Changing an antibody Fv against a Hymenobacter DUF6970 protein

The starting design is an antibody Fv, a pair of heavy-chain and light-chain variable domains. It is modelled against a DUF6970 domain-containing protein from Hymenobacter, with its heavy chain mainly on the target's strands and its light chain mainly on the adjoining loops.

Target sequence: MKRTLTLIMLGTLGLNACKKDEVTEDIPGCITQEVEAFTVNSTCKTTGLTTGASVKQYRFQNDLVYVFDEGSCQAGFSLVYNQKCEGIGSLGGFAGSTKINGESFSKAEFMRTIWQN

Starting design: VH: DVQLQESGPSLVKPSQTLSLTCSVTGDSITTKLWSWIRKFPGNRLEYMGFVYGNGNPVYNPSLKSRISITRDTSKNQYYLDLNSVTTEDTATYYCANFRLVYWGQGTLVTVSA VL: DIVLTQSPATLSVTPGNSVSLSCRASQSIYRNLHWYQQKSHESPRLLIKYASTLESGIPSRFSGSGSGTDFTLSINSVETEDFGMYFCQQSSDPLFTFGGGTKLEIK

A model of the two together, with the target as the first chain:
């Protein structure tokens, strides 16, 4: 795992050079504020077999969305926000939700990691 | 500073629709998620459902055929409609943010003939 | 369906003494457990989030512990304003559930 994706300028995972520069420049300030609040309350850290809490950017339905994942320690759900910082759905949880706006999130293209614990 | 306030009738007849309004100040209803909760006589709490910032609702399955949660972004309000009520729907109804940190004061709704 | 079972249903205590309240989950909810206080004629007040994190403005005599299925709310040196109902709530799923409550009353 590379916490260097918290640099948002250059990460080594999930981004190619052109996409990283473009995506880094498009993060809304209100998302940055949500990330700051999320990190204060996040306790799940990446270790051997656990994947820690994270915030990841995806392209979905021709838009950029942000998935706030509490990590595998909590086996919880992830809230999904759009570029306007509107909550648009959730993924996972006990029900195993897989759809946002009626479409499977498996169709989303991973863009970059905004923050990783 | 986020504040929530429930409003609506305190008495509803059986078989009618219970309709409540939550007025939100201090934050936009489009950037957060918003909940309805009720407390029955005897102190049992039930999470009824919530609405996402884009207006999509999620309902407790026990209420799914009877509940509707909607919003009016121009008024910064969201709403509860509970259809076909019975006396078992008598409760204090609360609106709250999604994480249940900010709660309205609660409004008692009695369902009685 | 995640069921939270609180015990005891009623707990009588003399002010100044310490108490512990139990909440058990029907399946592991990890640390996704939150505690609320509700006094007569008031709305619920968040005390503890994520099993053990004290909410801002809550007195330090309140503390929480546990993970998985067994959780405890502790009140050190109970004060007269602490009497009322206490509820646990899980957030492992977006459709939250509550425990049945524990009434804390004067002995």
């Amino acid at each position: 795992m590379k916490r260097t994706l918290t640099l948002i300028m250059l990460g080594t995972l999930g981004l190619n050079a052109c996409k990283k520069d473009e995506v880094t420049e498009d993060i809304p300030g209100c998302i940055t504020q949500e990330v700051e609040a999320f990190t204060v309350n996040s306790t799940c850290k990446t270790t051997g077999l656990t994947t820690g809490a994270s915030v990841k950017q995806y392209r979905f339905q021709n838009d950029l969305v942000y998935v706030f994942d509490e990590g595998s320690c909590q086996a919880g759900f992830s809230l999904v926000y759009n570029q306007k910082c509107e909550g648009i759905g959730s993924l996972g949880g006990f029900a195993g939700s897989t759809k946002i706006n009626g479409e499977s999130f498996s169709k989303a293209e991973f863009m970059r990691t905004i923050w990783q614990n | 500073d986020v504040q929530l306030q429930e409003s609506g009738p305190s008495l509803v007849k059986p078989s009618q629709t219970l309709s409540l309004t939550c007025s939100v100040t201090g934050d936009s209803i489009t950037t957060k998620l918003w909940s309805w909760i009720r407390k029955f006589p005897g102190n049992r709490l039930e999470y009824m459902g919530f609405v996402y910032g884009n207006g999509n609702p999620v309902y407790n399955p026990s209420l799914k055929s009877r509940i509707s949660i909607t919003r009016d972004t121009s008024k910064n309000q969201y709403y509860l409609d509970l259809n076909s009520v019975t006396t078992e729907d008598t409760a204090t109804y609360y609106c709250a943010n999604f994480r249940l940190v900010y709660w309205g004061q609660g409004t008692l709704v009695t369902v009685s003939a | 369906d995640i069921v939270l079972t609180q015990s005891p249903a009623t707990l009588s205590v003399t002010p100044g003494n310490s108490v512990s309240l139990s909440c058990r989950a029907s399946q592991s909810i990890y640390r996704n457990l939150h505690w609320y206080q509700q006094k007569s004629h008031e709305s619920p007040r968040l005390l503890i989030k994520y099993a053990s994190t004290l909410e801002s403005g809550i007195p330090s005599r309140f503390s929480g512990s546990g993970s998985g299925t067994d959780f405890t709310l502790s009140i050190n040196s109970v004060e007269t304003e602490d009497f009322g109902m206490y509820f646990c709530q899980q957030s492992s799923d977006p459709l939250f559930t509550f425990g049945g409550g524990t009434k804390l009353e004067i002995k």

Residues are numbered sequentially along each chain, not by an antibody scheme. In CDR-H2, heavy-chain Tyr52 lies over target Gly87, Ile88 and Gly89 and hydrogen-bonds to target Ser90, while the backbones of heavy-chain Gly53 and Asn54 bond to that of target Gly87. In CDR-H3, heavy-chain Phe98 rests against target Phe77 and Leu79, and heavy-chain Arg99 forms a salt bridge with target Glu70.

Light-chain Tyr30 and Asn32 meet the target loop around Gln74, and light-chain Tyr50 hydrogen-bonds to target Glu70. Light-chain Pro94 and Phe96 sit against target Phe77, light-chain Gln27 touches target Phe94, and light-chain Asp93 bonds to the backbone of target Ala95.

Each mutant is made from, and compared with, the best design so far, called the parent. All structures and binding effects here are computed estimates, and it would take experiments to confirm them.

1. What does the double swap light-chain Asn32Ser/Pro94Ile do to the starting design?

Prediction: The mutant ranks better and becomes the parent. Light-chain Ser32 keeps the hydrogen bond that asparagine makes to the backbone of target Gln74, though the shorter side chain no longer rests against that residue. Light-chain Ile94, like proline, presents a nonpolar surface to target Phe77. Elsewhere, light-chain Tyr50 settles against target Glu70 and light-chain Tyr30 leaves target Ala75. Serine may fit the loop more easily, or isoleucine may suit the aromatic ring better, but neither swap can be credited alone.

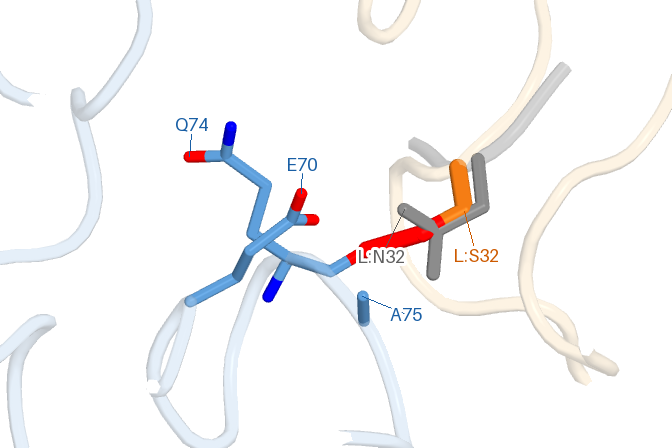
Light-chain Asn32Ser is shown with target Glu70, Gln74 and Ala75, with the old side chain gray, the new one orange and the target's residues blue. Only one of the repeated predictions is pictured each time, with dashes for its possible hydrogen bonds; the discussion ignores those that don't recur across predictions.

2. How does heavy-chain Asn54Phe compare with the new parent?

Prediction: It is expected to be a far weaker binder. In the parent, heavy-chain Asn54 lies against target Ile88 and shares a backbone hydrogen bond with target Gly87. The mutant cannot be placed reliably on the target, so its contacts are unknown. One inference is that a large, wholly nonpolar ring is a poor fit where CDR-H2 meets the target's polar backbone, even with an isoleucine nearby.

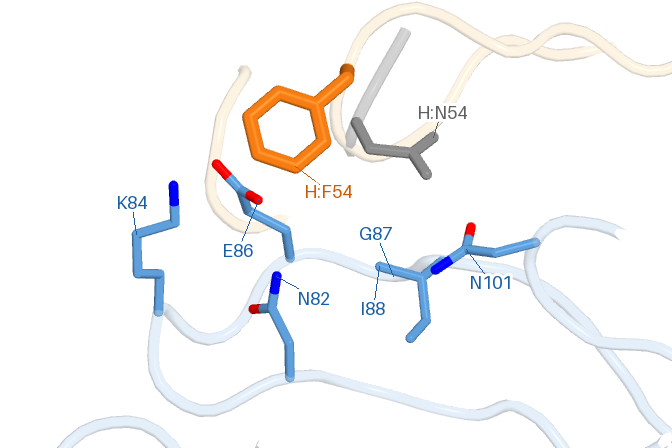
Heavy-chain Asn54Phe is laid onto the parent's pose beside target Lys84, Glu86, Gly87 and Ile88.

3. What follows from heavy-chain Gly53Ser/Arg99Ser?

Prediction: This pair ranks far worse. The parent uses heavy-chain Gly53 for a backbone bond to target Gly87 and heavy-chain Arg99 for the salt bridge to target Glu70. No dependable complex emerges for the mutant. Serine adds a side chain at a close backbone contact in the first case, and removes both reach and charge in the second. Either could be costly, and this mutant does not separate them.

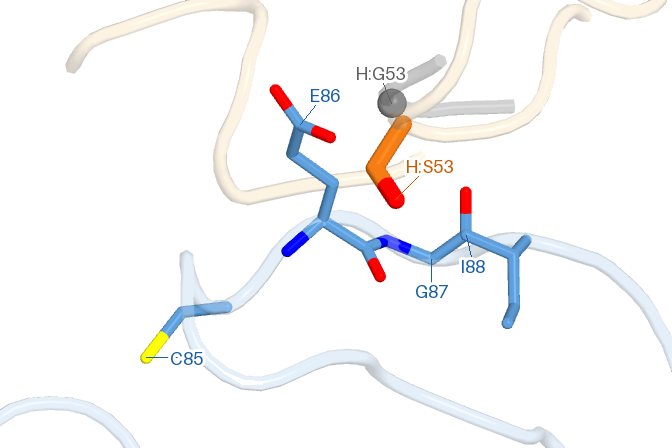
Heavy-chain Gly53Ser is superimposed on the parent's pose with target Cys85, Glu86, Gly87 and Ile88.

4. In CDR-H1, what is the effect of heavy-chain Lys32Thr?

Prediction: A much weaker binder is expected. In the current parent, heavy-chain Lys32 forms a salt bridge with Glu34 on a target helix. Threonine is short and neutral, and it only brushes target Tyr81. Light-chain Tyr30 gains contact with target Cys73 and Gln74, but that does not compensate. Loss of the charge pair is a likely cause in this parent.

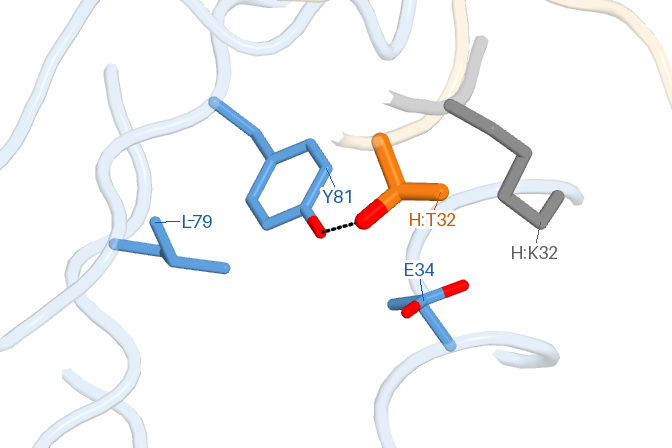
Heavy-chain Lys32Thr appears with target Glu34, Leu79 and Tyr81.

5. Where does heavy-chain Gly53Tyr rank?

Prediction: It ranks far worse than the parent. Heavy-chain Gly53 brings its backbone close enough to bond with that of target Gly87, whereas the tyrosine mutant has no trustworthy placement. Glycine takes little room and allows backbone angles that other residues resist, so tyrosine probably crowds the target or reshapes the turn.

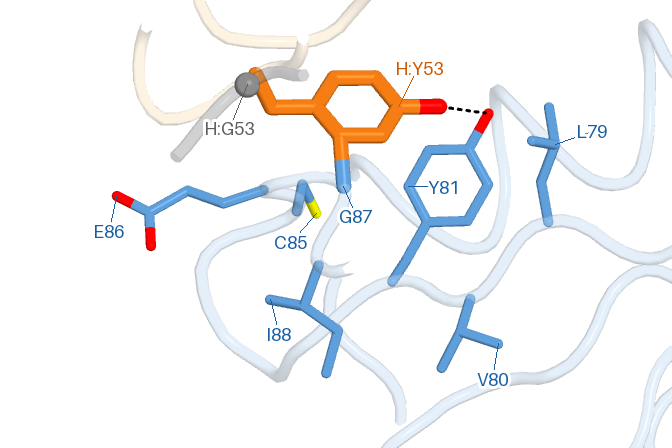
Heavy-chain Gly53Tyr is drawn among target residues including Leu79, Tyr81, Cys85 and Gly87.

6. What happens when light-chain Ser92Asp adds a negative charge to CDR-L3?

Prediction: The mutant is expected to bind far more weakly. Light-chain Ser92 only grazes target Gly76, Phe77, Gly93 and Phe94, and with aspartate there the position of the Fv becomes uncertain. Those glycines and phenylalanines offer no positive partner for a carboxylate, which may therefore give up bound water and get little in return.

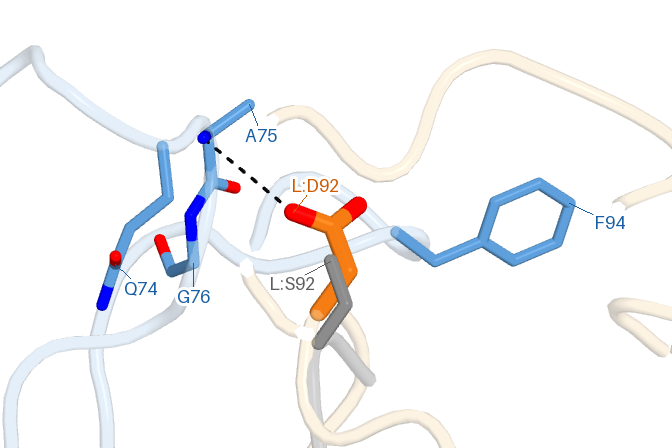
Light-chain Ser92Asp is shown near target Gln74, Ala75, Gly76 and Phe94.

7. What happens when light-chain Asp93Asn removes a negative charge from the same loop?

Prediction: The ranking is far worse. In the parent, light-chain Asp93 leans on target Phe94. Asparagine makes only glancing contact with target Phe77 and Phe94, and across the interface heavy-chain Tyr52 comes away from target Ile88. The two side chains are nearly the same size, so the carboxylate may help position the loop. No salt bridge is involved, however, and the contacts do not fully explain so large a drop.

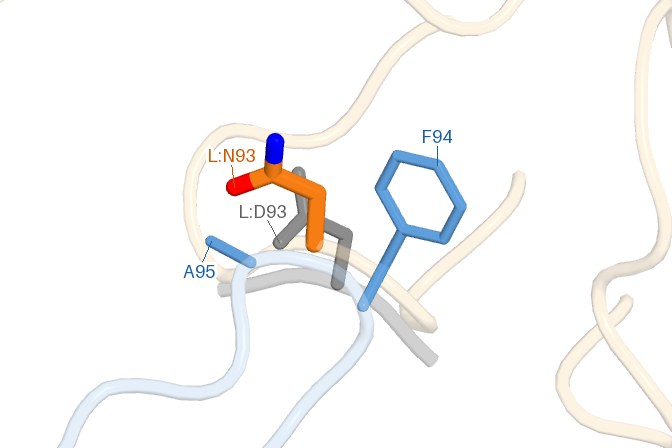
Light-chain Asp93Asn is drawn beside target Phe94 and Ala95.

8. How does light-chain Ser92Tyr fare?

Prediction: It is expected to be a stronger binder, and the swap is carried forward. Where serine hardly reaches the target, light-chain Tyr92 lies along target Gln74, Ala75 and Gly76. It also hydrogen-bonds to the backbone of target Ser72, and its own backbone bonds to that of target Gly76. A neutral ring with a polar tip seems well suited to a loop whose small residues leave the backbone accessible.

Other contacts shift too. Light-chain Tyr30 meets target Cys73, light-chain Tyr50 trades target Glu70 for target Asn41, and heavy-chain Lys32 loses its salt bridge to target Glu34. That bridge is evidently dispensable in this arrangement.

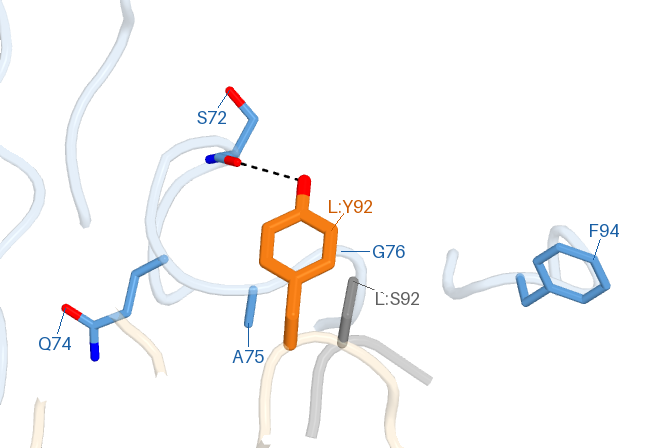
Light-chain Ser92Tyr appears with target Ser72, Gln74, Ala75, Gly76 and Phe94.

9. With light-chain Tyr92 in place, what does heavy-chain Asn56Asp do?

Prediction: This mutant ranks better and takes over as parent. Heavy-chain Asn56 skims target Ile88 and Asn101, and aspartate keeps only the faint touch on Ile88. Heavy-chain Tyr52 also stops resting on target Ile88. These contacts do not account for the gain, and a longer-range effect of the added charge is only a possibility.

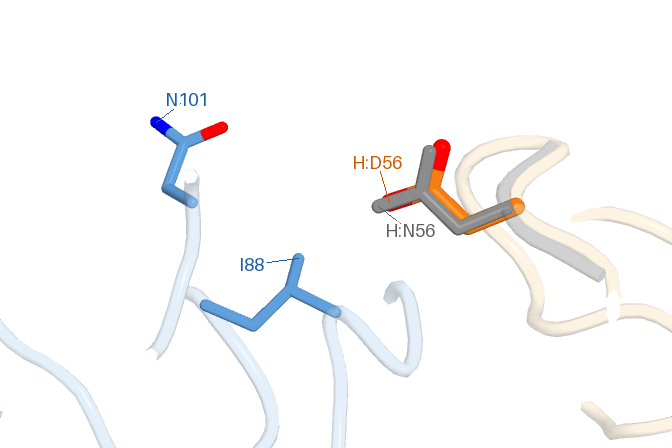
Heavy-chain Asn56Asp is shown with target Ile88 and Asn101.

10. How does light-chain Arg31Thr, in CDR-L1, affect the ranking?

Prediction: The ranking is essentially unchanged, and the parent stays. Light-chain Arg31 has only marginal contact with target Thr43 and Cys73, and threonine just reaches the cysteine. This arginine makes no salt bridge to the target, which may be why its length and charge matter little.

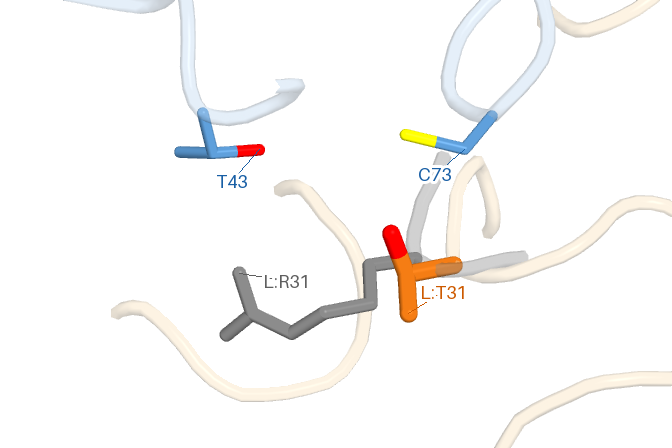
Light-chain Arg31Thr is drawn near target Thr43 and Cys73.

11. What is the combined effect of heavy-chain Asn54His/Phe98Trp?

Prediction: The mutant ranks worse, so neither swap is kept. Heavy-chain His54 retains asparagine's backbone bond to target Gly87 and its contact with target Ile88. It also presses against target Glu86 and Gly87 and adds a hydrogen bond to the latter's backbone. Heavy-chain Trp98 covers target Phe77 and Leu79, as phenylalanine does. However, heavy-chain Gly53 loses its backbone bond to target Gly87. Added bulk at either site may shift CDR-H2 enough to outweigh the new contacts.

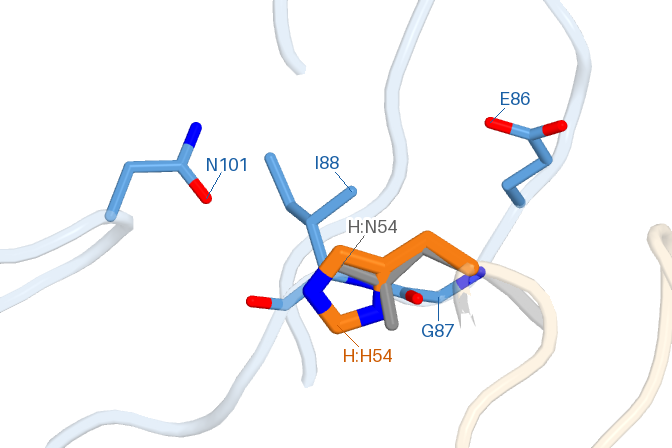
Heavy-chain Asn54His appears beside target Glu86, Gly87, Ile88 and Asn101.

12. What comes of heavy-chain Arg99Asn/light-chain Tyr50Asn?

Prediction: Together they give what is expected to be a far weaker binder. In the parent, heavy-chain Arg99 pairs with target Glu70, and light-chain Tyr50 rests on target Asn41 and Gln74. The modelled mutant complex is too uncertain to read. Asparagine supplies neither arginine's charge nor tyrosine's broad face, so both losses could contribute.

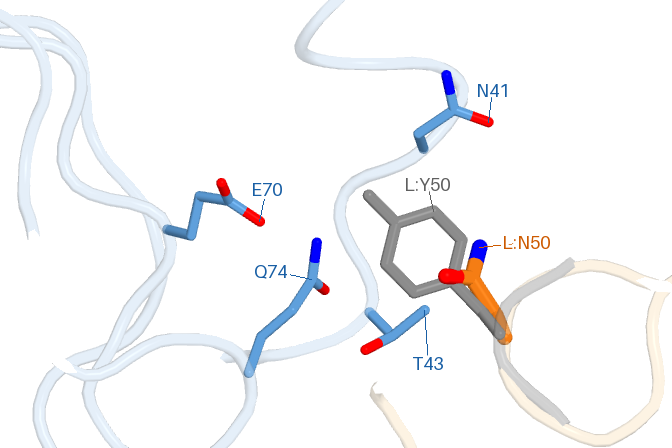
Light-chain Tyr50Asn is laid onto the parent's pose with target Asn41, Thr43, Glu70 and Gln74.

13. Where does light-chain Gln27Asp leave the design?

Prediction: It ranks about level with the parent, which is retained. By this stage light-chain Gln27 only brushes target Phe94, and aspartate has no lasting contact with the target. The position appears to lie at the rim, where a shorter, charged side chain can stay in water at little cost.

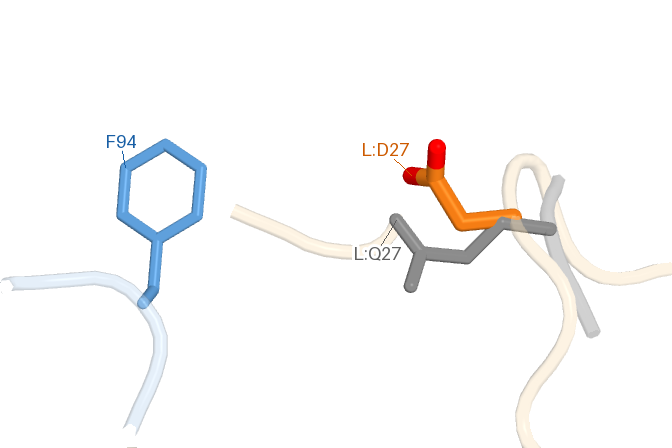
Light-chain Gln27Asp is shown with target Phe94.

14. How does the design respond to light-chain Ile94Trp?

Prediction: Binding is expected to be much weaker. Light-chain Ile94 sits against target Phe77, while the tryptophan mutant finds no convincing position on the target. Both proline and isoleucine make this contact, which suggests that the site accepts a compact nonpolar side chain but lacks room for an indole.

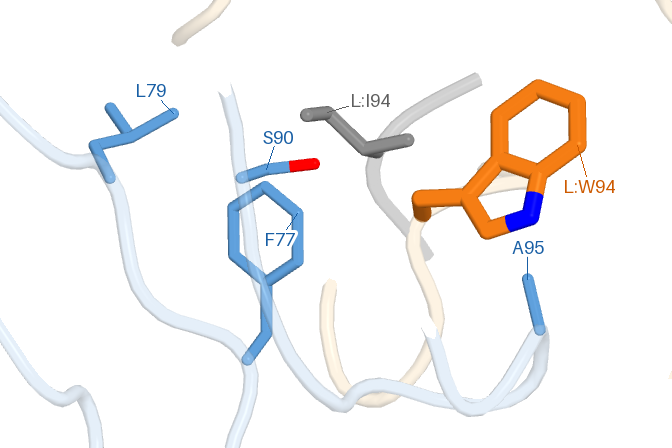
Light-chain Ile94Trp is drawn with target Phe77, Leu79, Ser90 and Ala95.

15. What if two charged side chains become nonpolar, in heavy-chain Arg99Met/light-chain Asp93Leu?

Prediction: The double mutant ranks far worse. The parent has heavy-chain Arg99 paired with target Glu70 and light-chain Asp93 against target Phe94, but the new residues' contacts cannot be assigned with confidence. Methionine keeps much of arginine's length yet cannot form a salt bridge. Leucine might seem a natural partner for phenylalanine, but any benefit or harm from it cannot be told apart from the loss of arginine.

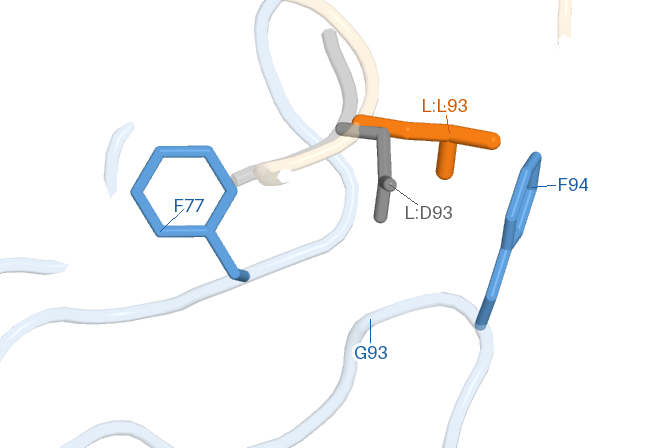
Light-chain Asp93Leu is superimposed on the parent's pose near target Phe77, Gly93 and Phe94.

16. What does heavy-chain Gly53His do?

Prediction: A far weaker binder is expected. The parent's heavy-chain Gly53 bonds to the backbone of target Gly87, and with histidine no reliable binding arrangement is found. Tyrosine alone and serine in a double mutant give the same result, supporting the inference that this turn depends on glycine's small size or backbone freedom.

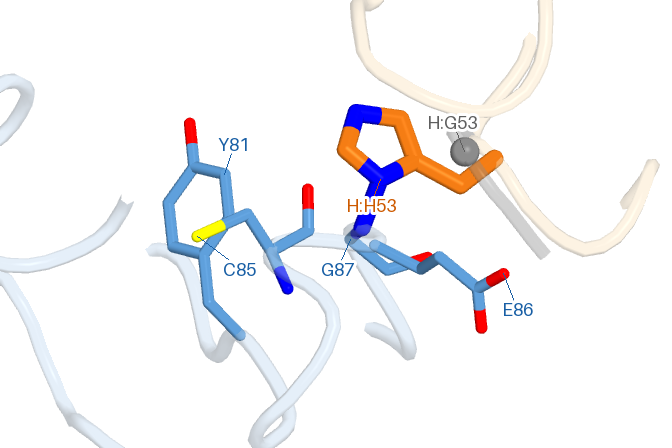
Heavy-chain Gly53His appears with target Tyr81, Cys85, Glu86 and Gly87.

17. How does heavy-chain Arg99Ser perform on its own?

Prediction: It ranks far worse, and the parent stands. The salt bridge from heavy-chain Arg99 to target Glu70 disappears, and serine makes no sustained contact in its place. This single swap shows that replacing the arginine can be enough for a large predicted loss. The missing charge pair probably also contributes to the results of mutants 3, 12 and 15.

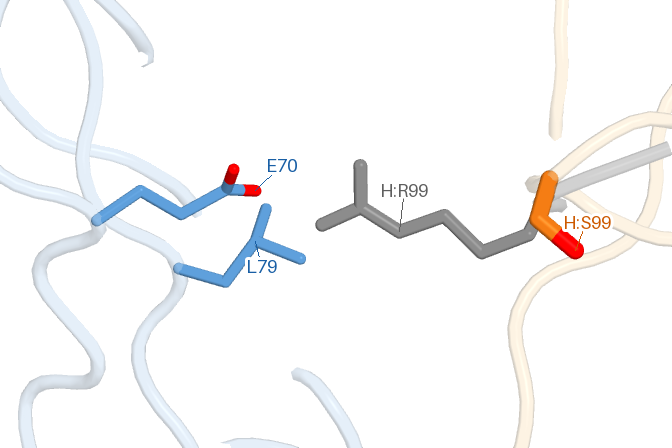
Heavy-chain Arg99Ser is shown beside target Glu70 and Leu79.

The best design overall is mutant 9, which carries light-chain Asn32Ser/Ser92Tyr/Pro94Ile and heavy-chain Asn56Asp. It ranks far better than the starting design, and its interface is predicted with confidence.

Final design: VH: DVQLQESGPSLVKPSQTLSLTCSVTGDSITTKLWSWIRKFPGNRLEYMGFVYGNGDPVYNPSLKSRISITRDTSKNQYYLDLNSVTTEDTATYYCANFRLVYWGQGTLVTVSA VL: DIVLTQSPATLSVTPGNSVSLSCRASQSIYRSLHWYQQKSHESPRLLIKYASTLESGIPSRFSGSGSGTDFTLSINSVETEDFGMYFCQQSYDILFTFGGGTKLEIK

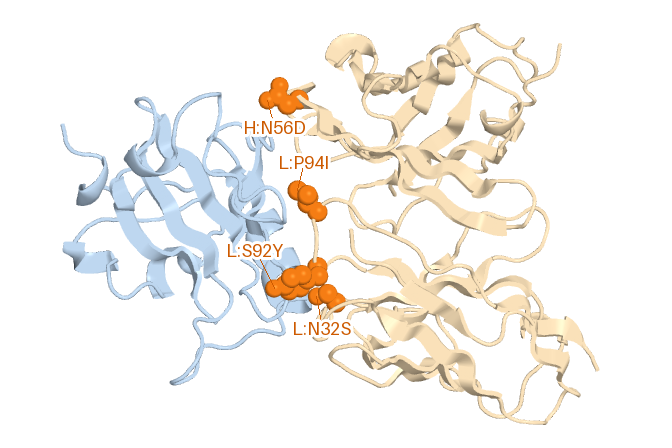
The whole final complex is shown with the target pale blue, the binder pale orange and the side chains that differ from the start as orange spheres.

What does this target want from a binder? On the heavy chain, the predictions favor a long, positively charged Arg99 opposite target Glu70. They also favor a close fit along target Gly87 to Ser90, made by heavy-chain Tyr52, a glycine at 53 and a small polar asparagine at 54. Target Phe77 and Leu79 form a nonpolar patch, covered in the final model by heavy-chain Leu33 and Phe98 and light-chain Ile94. Aspartate is preferred to asparagine at heavy-chain 56, for reasons the contacts leave open.

On the light chain, the predictions favor Tyr92, which offers both a ring surface and hydrogen bonds to the target loop from Ser72 to Gly76, and Asp93 beside target Phe94. Light-chain Ser32 and Ile94 are supported as a pair, while light-chain positions 27 and 31 tolerate the swaps tried.

The predictions argue against replacing heavy-chain Gly53 or Arg99, placing phenylalanine at heavy-chain 54, or combining heavy-chain His54 with Trp98. They also disfavor aspartate at light-chain 92, asparagine at light-chain 93, tryptophan at light-chain 94, and threonine in place of heavy-chain Lys32, at least while that lysine reaches target Glu34. A larger side chain appears to help where it can lie along an accessible target loop, and to hurt where the fit is already close.